Side-chain changes in a minibinder against a TIGR04076 family protein

The starting design was a helical minibinder of 69 residues, set against a TIGR04076 family protein from the Terrabacteria group. All structures and binding effects described here were computed, not measured.

Target sequence: MKEKKVIAKVIEVRGKGCDLGIKLGDEYVIDINKSDFCGWAYNAIFPYAFALKFGGSFPWEKEENTTCVACPDPYNTVVFKLTAMDE

Starting binder sequence: NSERERRRIMMRAAVRAFIEESRKAGVSERTIEQHLADFRLIFKYVYHGNPGIDPREFARAYVRELFGQ

Predicted starting complex, target first:
């Protein structure tokens, strides 16, 4: 089976902003052992990103190949839109 | 209903294949057990997006990506 590329794009920053400097519009390629941003956000993203990598979809989403995941920061939350792309 | 039964059968096949492929890759039983919850969650959504997926083909690809085999 052919795996997909998964991009996490920051679509919302709540509160006073991410203490690690992650900003609206930032993009990251999400894959095993290829995260170069906040480890806690990566941990939250991983199962959804990995499902998308293998062509998964989610019952709460109308669009295929995408879902949103919030980082665990309850005060300065960063919301990522995950999108799976064919390479 | 029959849809729920199909999902259960597919999940069971996928989990069995994950365990088998992980053992072939030399992964310890403890590590396999530690990954089962994540594997089930990920396969649940993969199956939702692709009900025709071959659970063994998926398990091989998953183990290759996760454990570098």
């Amino acid at each position: 089976m052919k795996e997909k590329k998964v991009i996490a794009k920051v679509i919302e920053v709540r509160g006073k902003g991410c203490d690690l400097g992650i900003k609206l519009g930032d993009e990251y390629v999400i894959d095993i052992n290829k995260s170069d941003f906040c480890g806690w956000a990566y941990n939250a993203i991983f199962p959804y990103a990995f499902a998308l990598k293998f062509g998964g979809s989610f019952p709460w989403e109308k669009e295929e190949n995408t879902t949103c995941v919030a980082c665990p920061d309850p005060y300065n939350t960063v919301v990522f839109k995950l999108t799976a792309m064919d390479e | 209903n029959s849809e729920r039964e199909r999902r259960r059968i597919m999940m069971r096949a996928a989990v069995r294949a994950f365990i088998e492929e992980s053992r072939k890759a030399g992964v310890s039983e403890r590590t396999i057990e530690q990954h089962l919850a994540d594997f089930r969650l990920i396969f649940k959504y993969v199956y939702h997006g692709n009900p025709g997926i071959d659970p063994r083909e998926f398990a091989r690809a998953y183990v290759r990506e996760l454990f570098g085999q």

On the binder's second helix, L41, I42 and V46 covered a nonpolar helical face of the target formed by P47, F50, A51 and F54, while binder Y45 and H48 met the target loop from S57 to W60. The third helix lay across target F50 and F54 and reached the target's N-terminus. Each variant was compared with the best design so far, called the reference.

The first variant combined Y45R, V46I and A61R, and according to the prediction it held the target less well. Binder Y45 had rested against target Y48, F58, P59 and W60, and the other two residues against target F54. Arginine may have suited the tyrosine's aromatic surroundings poorly, but the variant could not be placed reliably, and no single change could be blamed.

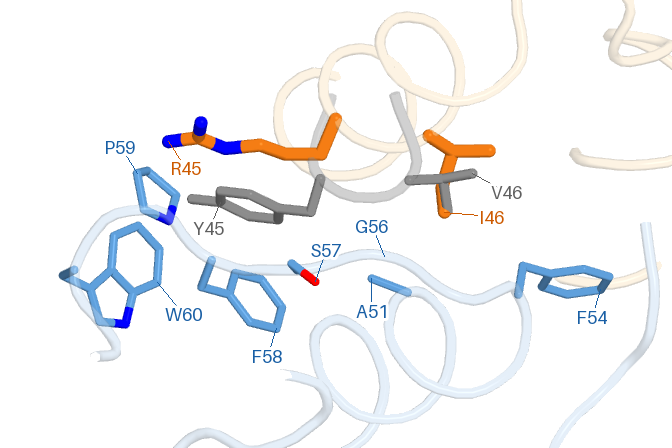
Y45R and V46I near target A51, F54 and W60, with old side chains gray, new ones orange and target residues blue. Only one of the repeated predictions is pictured each time, with dashes for its possible hydrogen bonds; the text goes by what most predictions agree on, which may be fewer bonds.

Checked in silico, L41V with E65A looked like a wash and was not kept. Binder L41 had touched target P47, and binder E65 had paired with target K53 while lying near the acidic E3 and D31. Alanine may have removed attraction and repulsion together, though the variant's placement was uncertain.

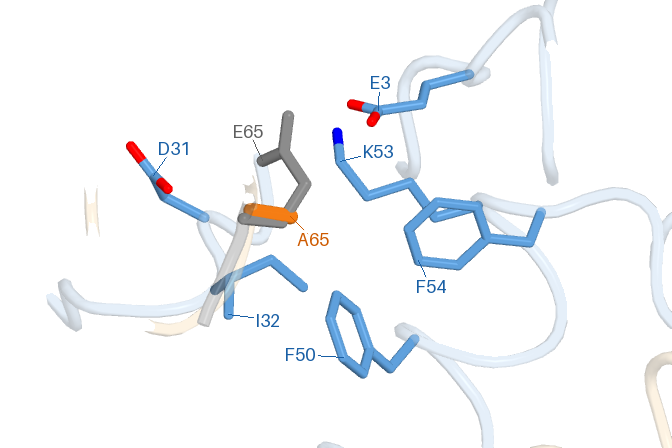
E65A beside target E3, D31 and K53.

The bottom line on I53L, F58V and A61E was essentially unchanged predicted binding, so the reference stayed. Binder L53 only grazed target M1, V58 lost target F54, and E61 lay against target M1 and F54 but near the like charge of E3. New contacts elsewhere, including binder D38 on target F46, may have compensated.

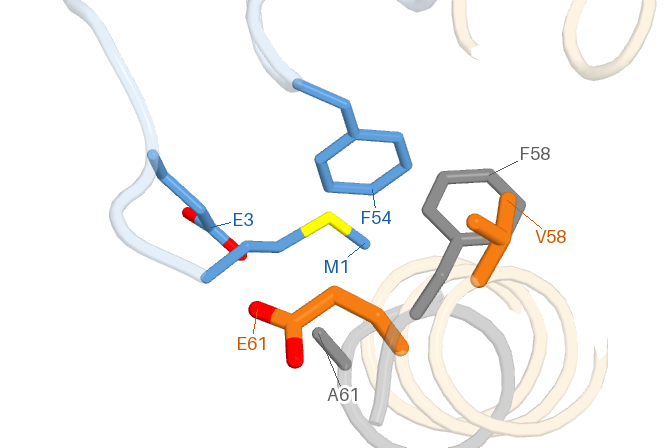
A61E and F58V beside target M1, E3 and F54.

With G49K, binding was expected to be poorer. This glycine, at the end of the binder's second helix, had skimmed target G55, G56 and S57. A long side chain may have been awkward so near that loop, but there was no dependable structure to show it.

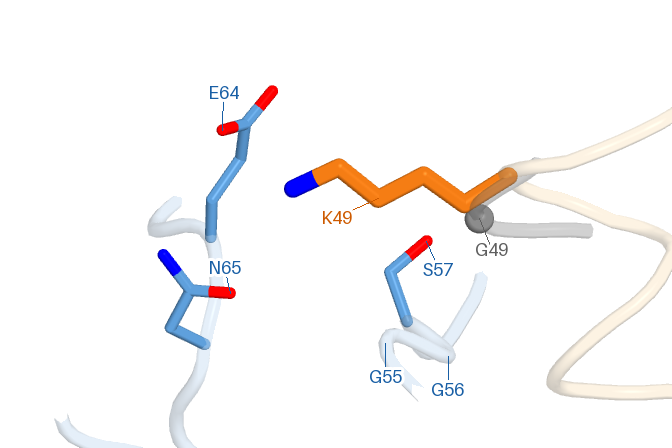
G49K near target G55, G56 and S57.

Introduced alone, A61R improved the predicted affinity and became the reference. Where alanine on the third helix had touched target F54, arginine reached the target's N-terminus, hydrogen bonding to the M1 backbone and forming a salt bridge with E3. This apparently outweighed the lost pairing of binder E65 with target K53. It also suggested that the first variant had suffered from Y45R, V46I or both.

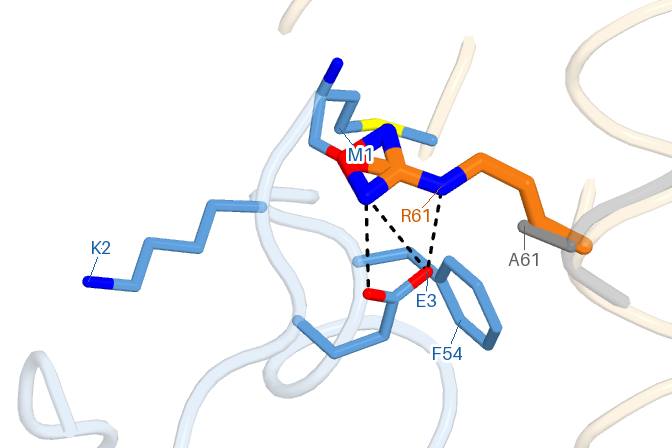
A61R beside target M1, E3 and F54.

According to the prediction, F58Y with L66V loosened the binder's hold. Binder F58 had lain against target M1 and F54, and binder L66 against target I32. An added hydroxyl or a shorter branch could have disturbed this nonpolar packing, although no reliable arrangement emerged.

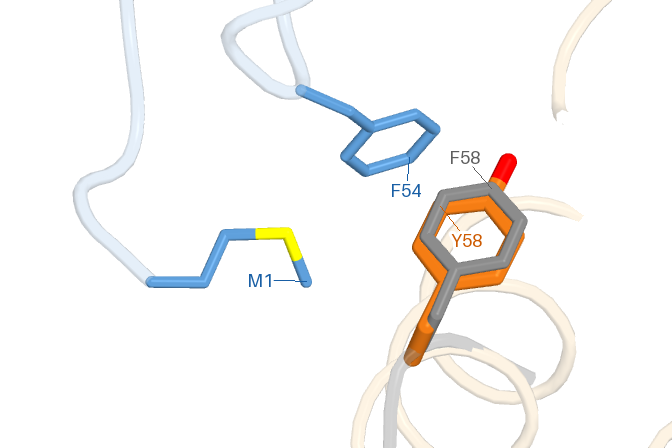
F58Y beside target M1 and F54.

In silico, F58I with E65Q looked like an upgrade, and both were carried forward. Binder I58 only brushed target M1 and F54, while Q65 stayed on target F50 and F54 without placing a negative charge beside E3. Binder I42 and R61 now reached target F54, and binder Y62 reached target F46. Charge relief and repacking were both plausible causes.

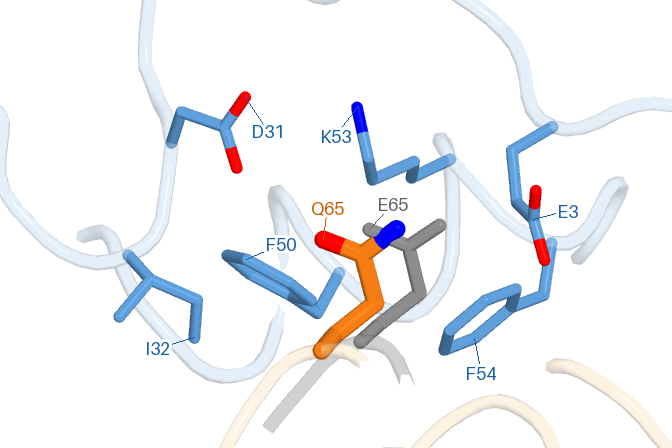
E65Q among target E3, F50 and F54.

G49K, tried on this new reference, came down to poorer predicted binding. The lysine lay along target G56 and S57 and formed a salt bridge with E64, but it also approached the positive K4 of the target, and binder H48 lost its hydrogen bonds to target S57. A new salt bridge was apparently not enough to offset these costs.

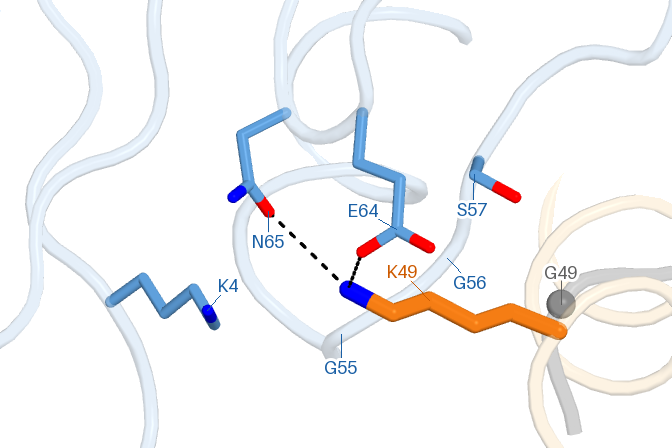
G49K near target K4, S57 and E64.

With Q65T, binding was likewise expected to weaken. Binder Q65 had rested on target F50 and F54. Threonine is shorter and less favorable in a helix, either of which might have mattered, but its position could not be established.

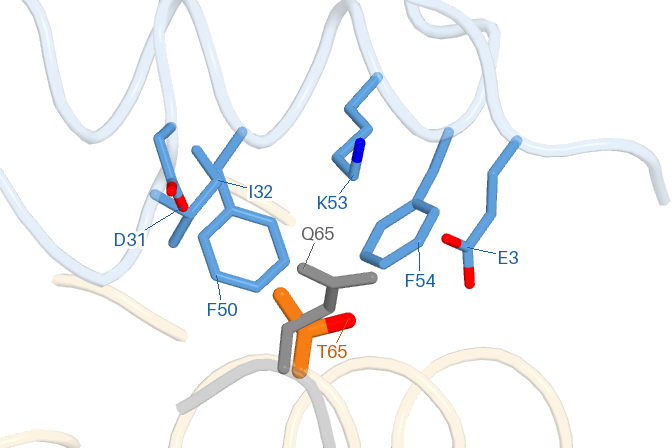
Q65T near target I32, F50 and F54.

Introduced together, Y45M and H48I severely compromised the computed affinity. Both original residues had leaned on target F58 and P59, and binder H48 had hydrogen bonded to target S57. No trustworthy complex resulted, but losing both rings probably weakened the grip on this loop.

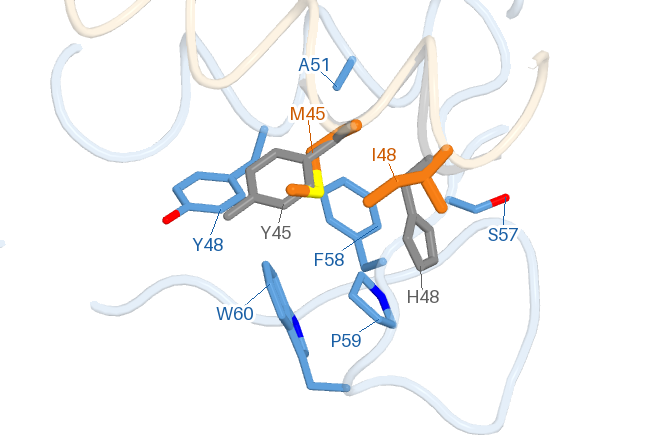
Y45M and H48I against target S57, F58, P59 and W60.

According to the prediction, I42L, H48I and Y62F made the binder far worse at holding the target. Binder I42 and Y62 had shared target F50 and F54, and H48 had held the target loop. H48I had now appeared in two large losses, which made it suspect, though neither variant isolated it or gave a clear structure.

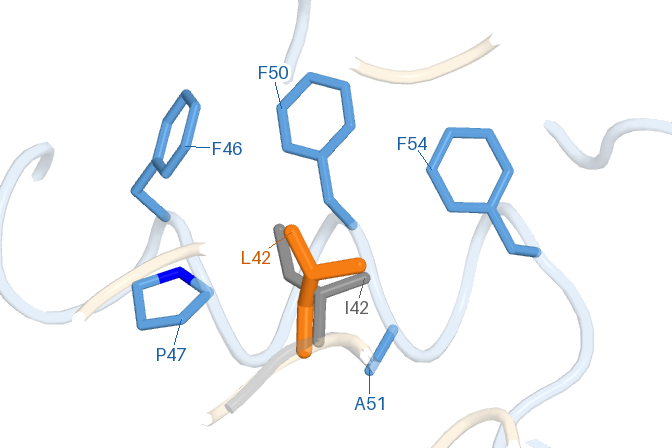
I42L against target P47, F50 and F54.

Checked computationally, G49S with L66Y looked like a downgrade. Binder G49 had only skirted target S57, and binder L66 target I32 and F46. Larger side chains might have crowded these margins, but the variant's placement was too uncertain to tell.

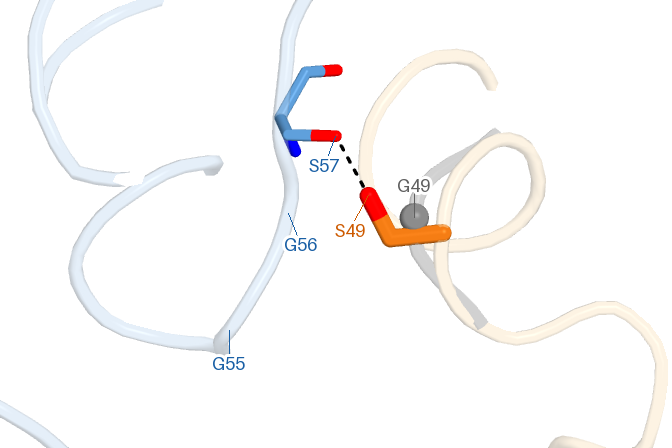
G49S beside target G55, G56 and S57.

The bottom line on I42V, R56K and I58F was poorer predicted binding. Binder V42 touched target A51 instead of F54, while the restored binder F58 settled on target F54, and binder Y62 lost target F46. Binder position 56 made no lasting contact either way, so the altered nonpolar packing seemed the likelier cause.

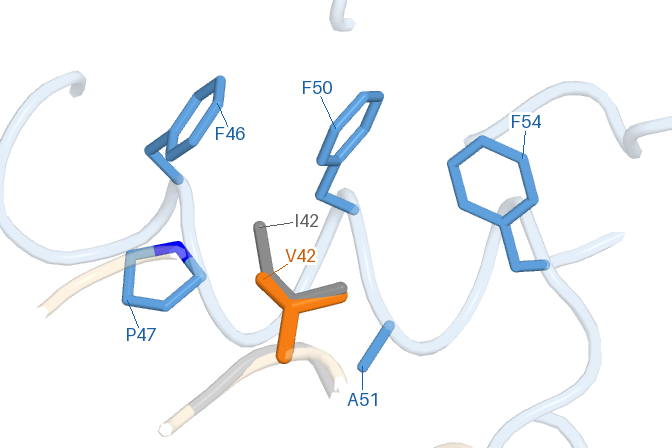
I42V near target F46, A51 and F54.

With V46S, G49E and N50E, binding was expected to be much poorer. Binder V46 had covered target A51, and N50, in the loop just after G49, had hydrogen bonded to the backbone of target G55. A polar serine on a nonpolar patch and added acids near target E64 were possible liabilities, with no reliable structure to separate them.

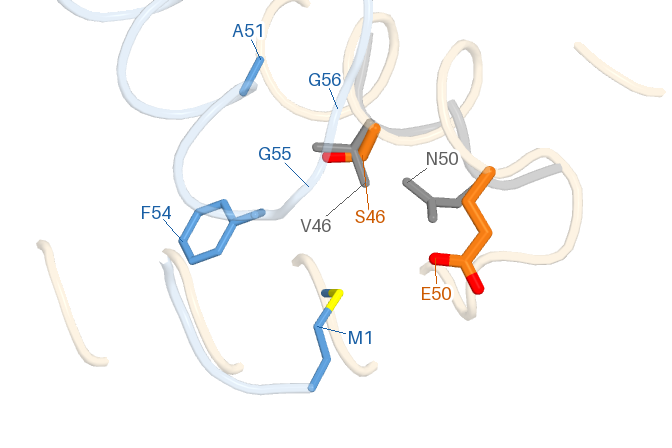
V46S and N50E, laid onto the earlier design's pose, near target A51, F54 and G55.

Introducing Y45Q, I58M and R61H sharply reduced the predicted affinity and left the binding arrangement unresolved. Binder I58 had made little contact, but Y45 had nestled against the target's aromatic loop and R61 had spanned target M1 and F54. Losing the tyrosine ring or the arginine's reach could have been responsible.

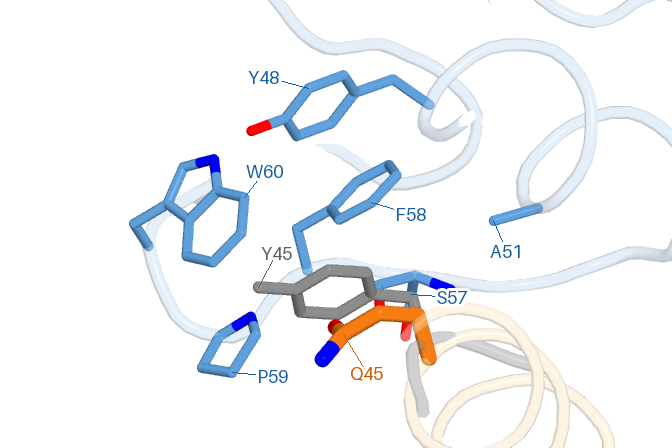
Y45Q among target Y48, F58, P59 and W60.

According to the prediction, I9A, T31E and G49K made the binder far better at holding the target, and all three entered the reference. Binder K49 again lay on target G56 and S57 and paired with E64, and binder H48 again lost its hydrogen bonds. Binder positions 9 and 31, in the first and second helices, had no stable target contact before or after. Since G49K alone had hurt the same reference, one or both of these changes made the difference, perhaps through the binder's own fold or charge. The contacts did not explain the gain.

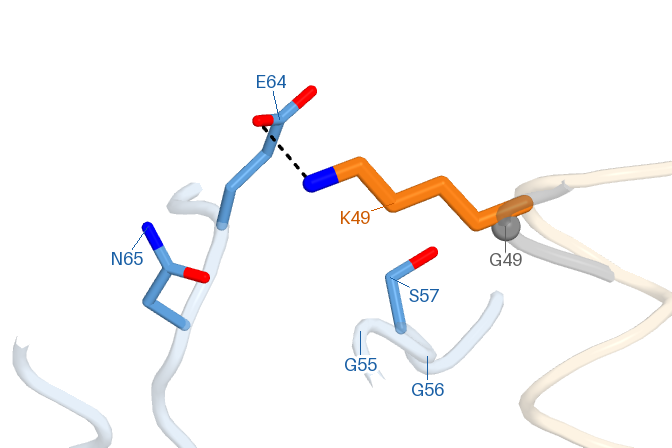
G49K beside target G56, S57 and E64.

In silico, I42V, I58F and Q65T together looked like a step down. Binder F58 rested on target F54, but V42 lost that ring, T65 lacked the glutamine's contact with target I32, and binder Y62 left target F46. The shorter side chains probably covered the nonpolar face less fully.

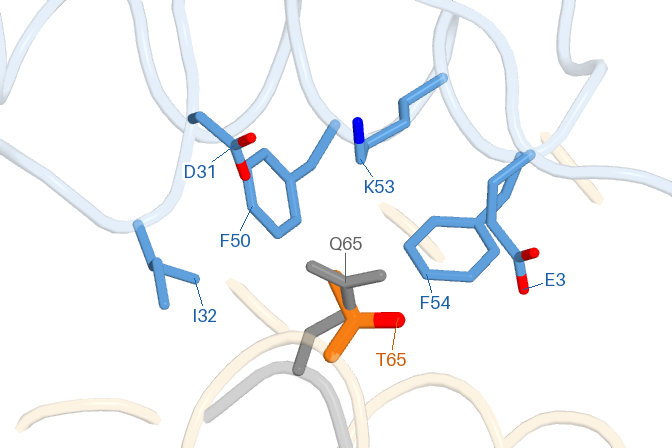
Q65T beside target I32, F50 and F54.

The verdict on I42V with Y47L was much poorer predicted binding. Binder position 47 made no sustained target contact with either side chain. Binder V42 traded target F54 for A51, binder L41 left target P47, and binder Y45 lost its backbone hydrogen bond to target S57, suggesting that the second helix sat less snugly.

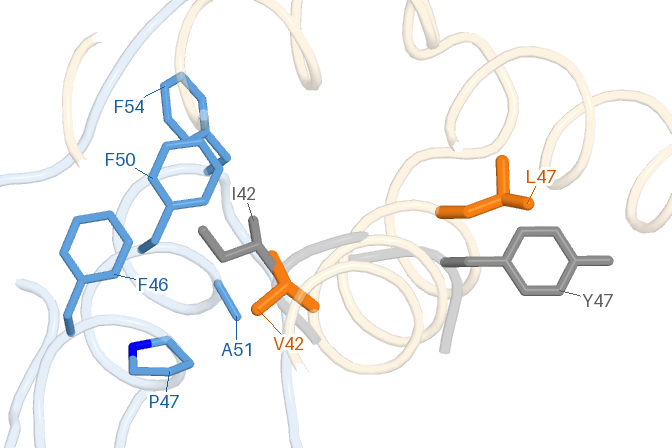
I42V and Y47L, with target P47, F50, A51 and F54.

With I42V alone, binding was also expected to be much poorer. Valine again touched target A51 rather than F54, binder L41 lost target P47, and binder H48 lost target F58 and P59. A large loss therefore did not require Y47L. Removing a single methylene group appeared to loosen packing along the helix.

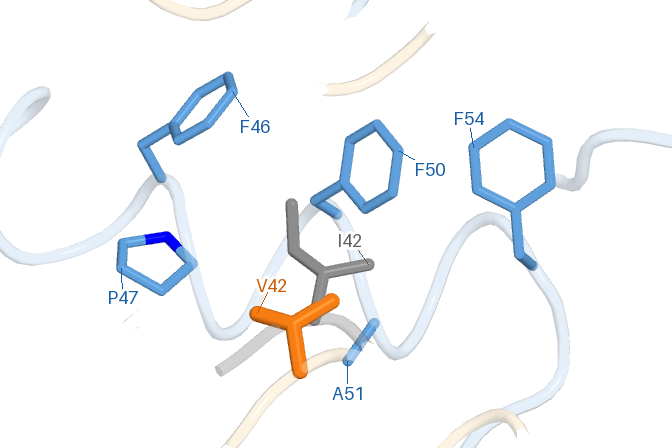
I42V against target P47, F50, A51 and F54.

The best design overall carried I9A, T31E, G49K, F58I, A61R and E65Q. It was predicted to bind far better than the start, and its interface was modelled with confidence.

Final binder sequence: NSERERRRAMMRAAVRAFIEESRKAGVSEREIEQHLADFRLIFKYVYHKNPGIDPREIARRYVRQLFGQ

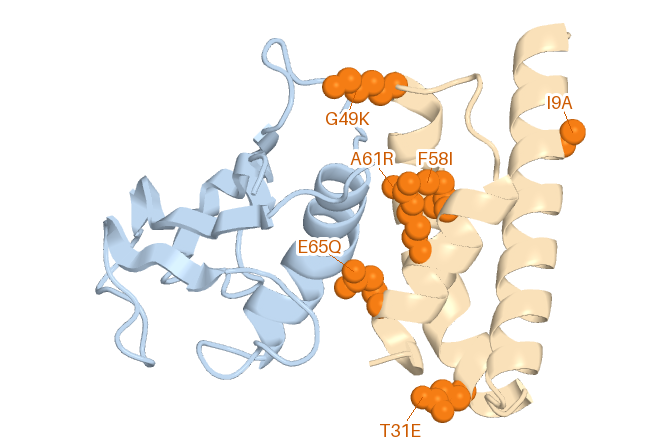
The whole final complex, with the target pale blue, the binder pale orange and side chains that differ from the start as orange spheres.

Taken together, the predictions favored close nonpolar coverage of target F46, P47, F50, A51 and F54. Isoleucine at binder position 42 was the clearest preference, with L41, V46 and Y62 packed around it. Against the target loop from S57 to W60, they favored keeping the rings of binder Y45 and H48, although these were changed only in combinations. Near target F54 and the acidic E3, they favored arginine at binder position 61, whose salt bridge did not persist in the final model, and a long, neutral glutamine at 65, accompanied by isoleucine at 58.

The predictions disfavored valine at binder position 42, threonine at 65, and the combination of polar and acidic replacements at 46, 49 and 50. Lysine at binder position 49 was favored only alongside I9A and T31E, so its salt bridge with target E64 was not in itself a reason to choose it.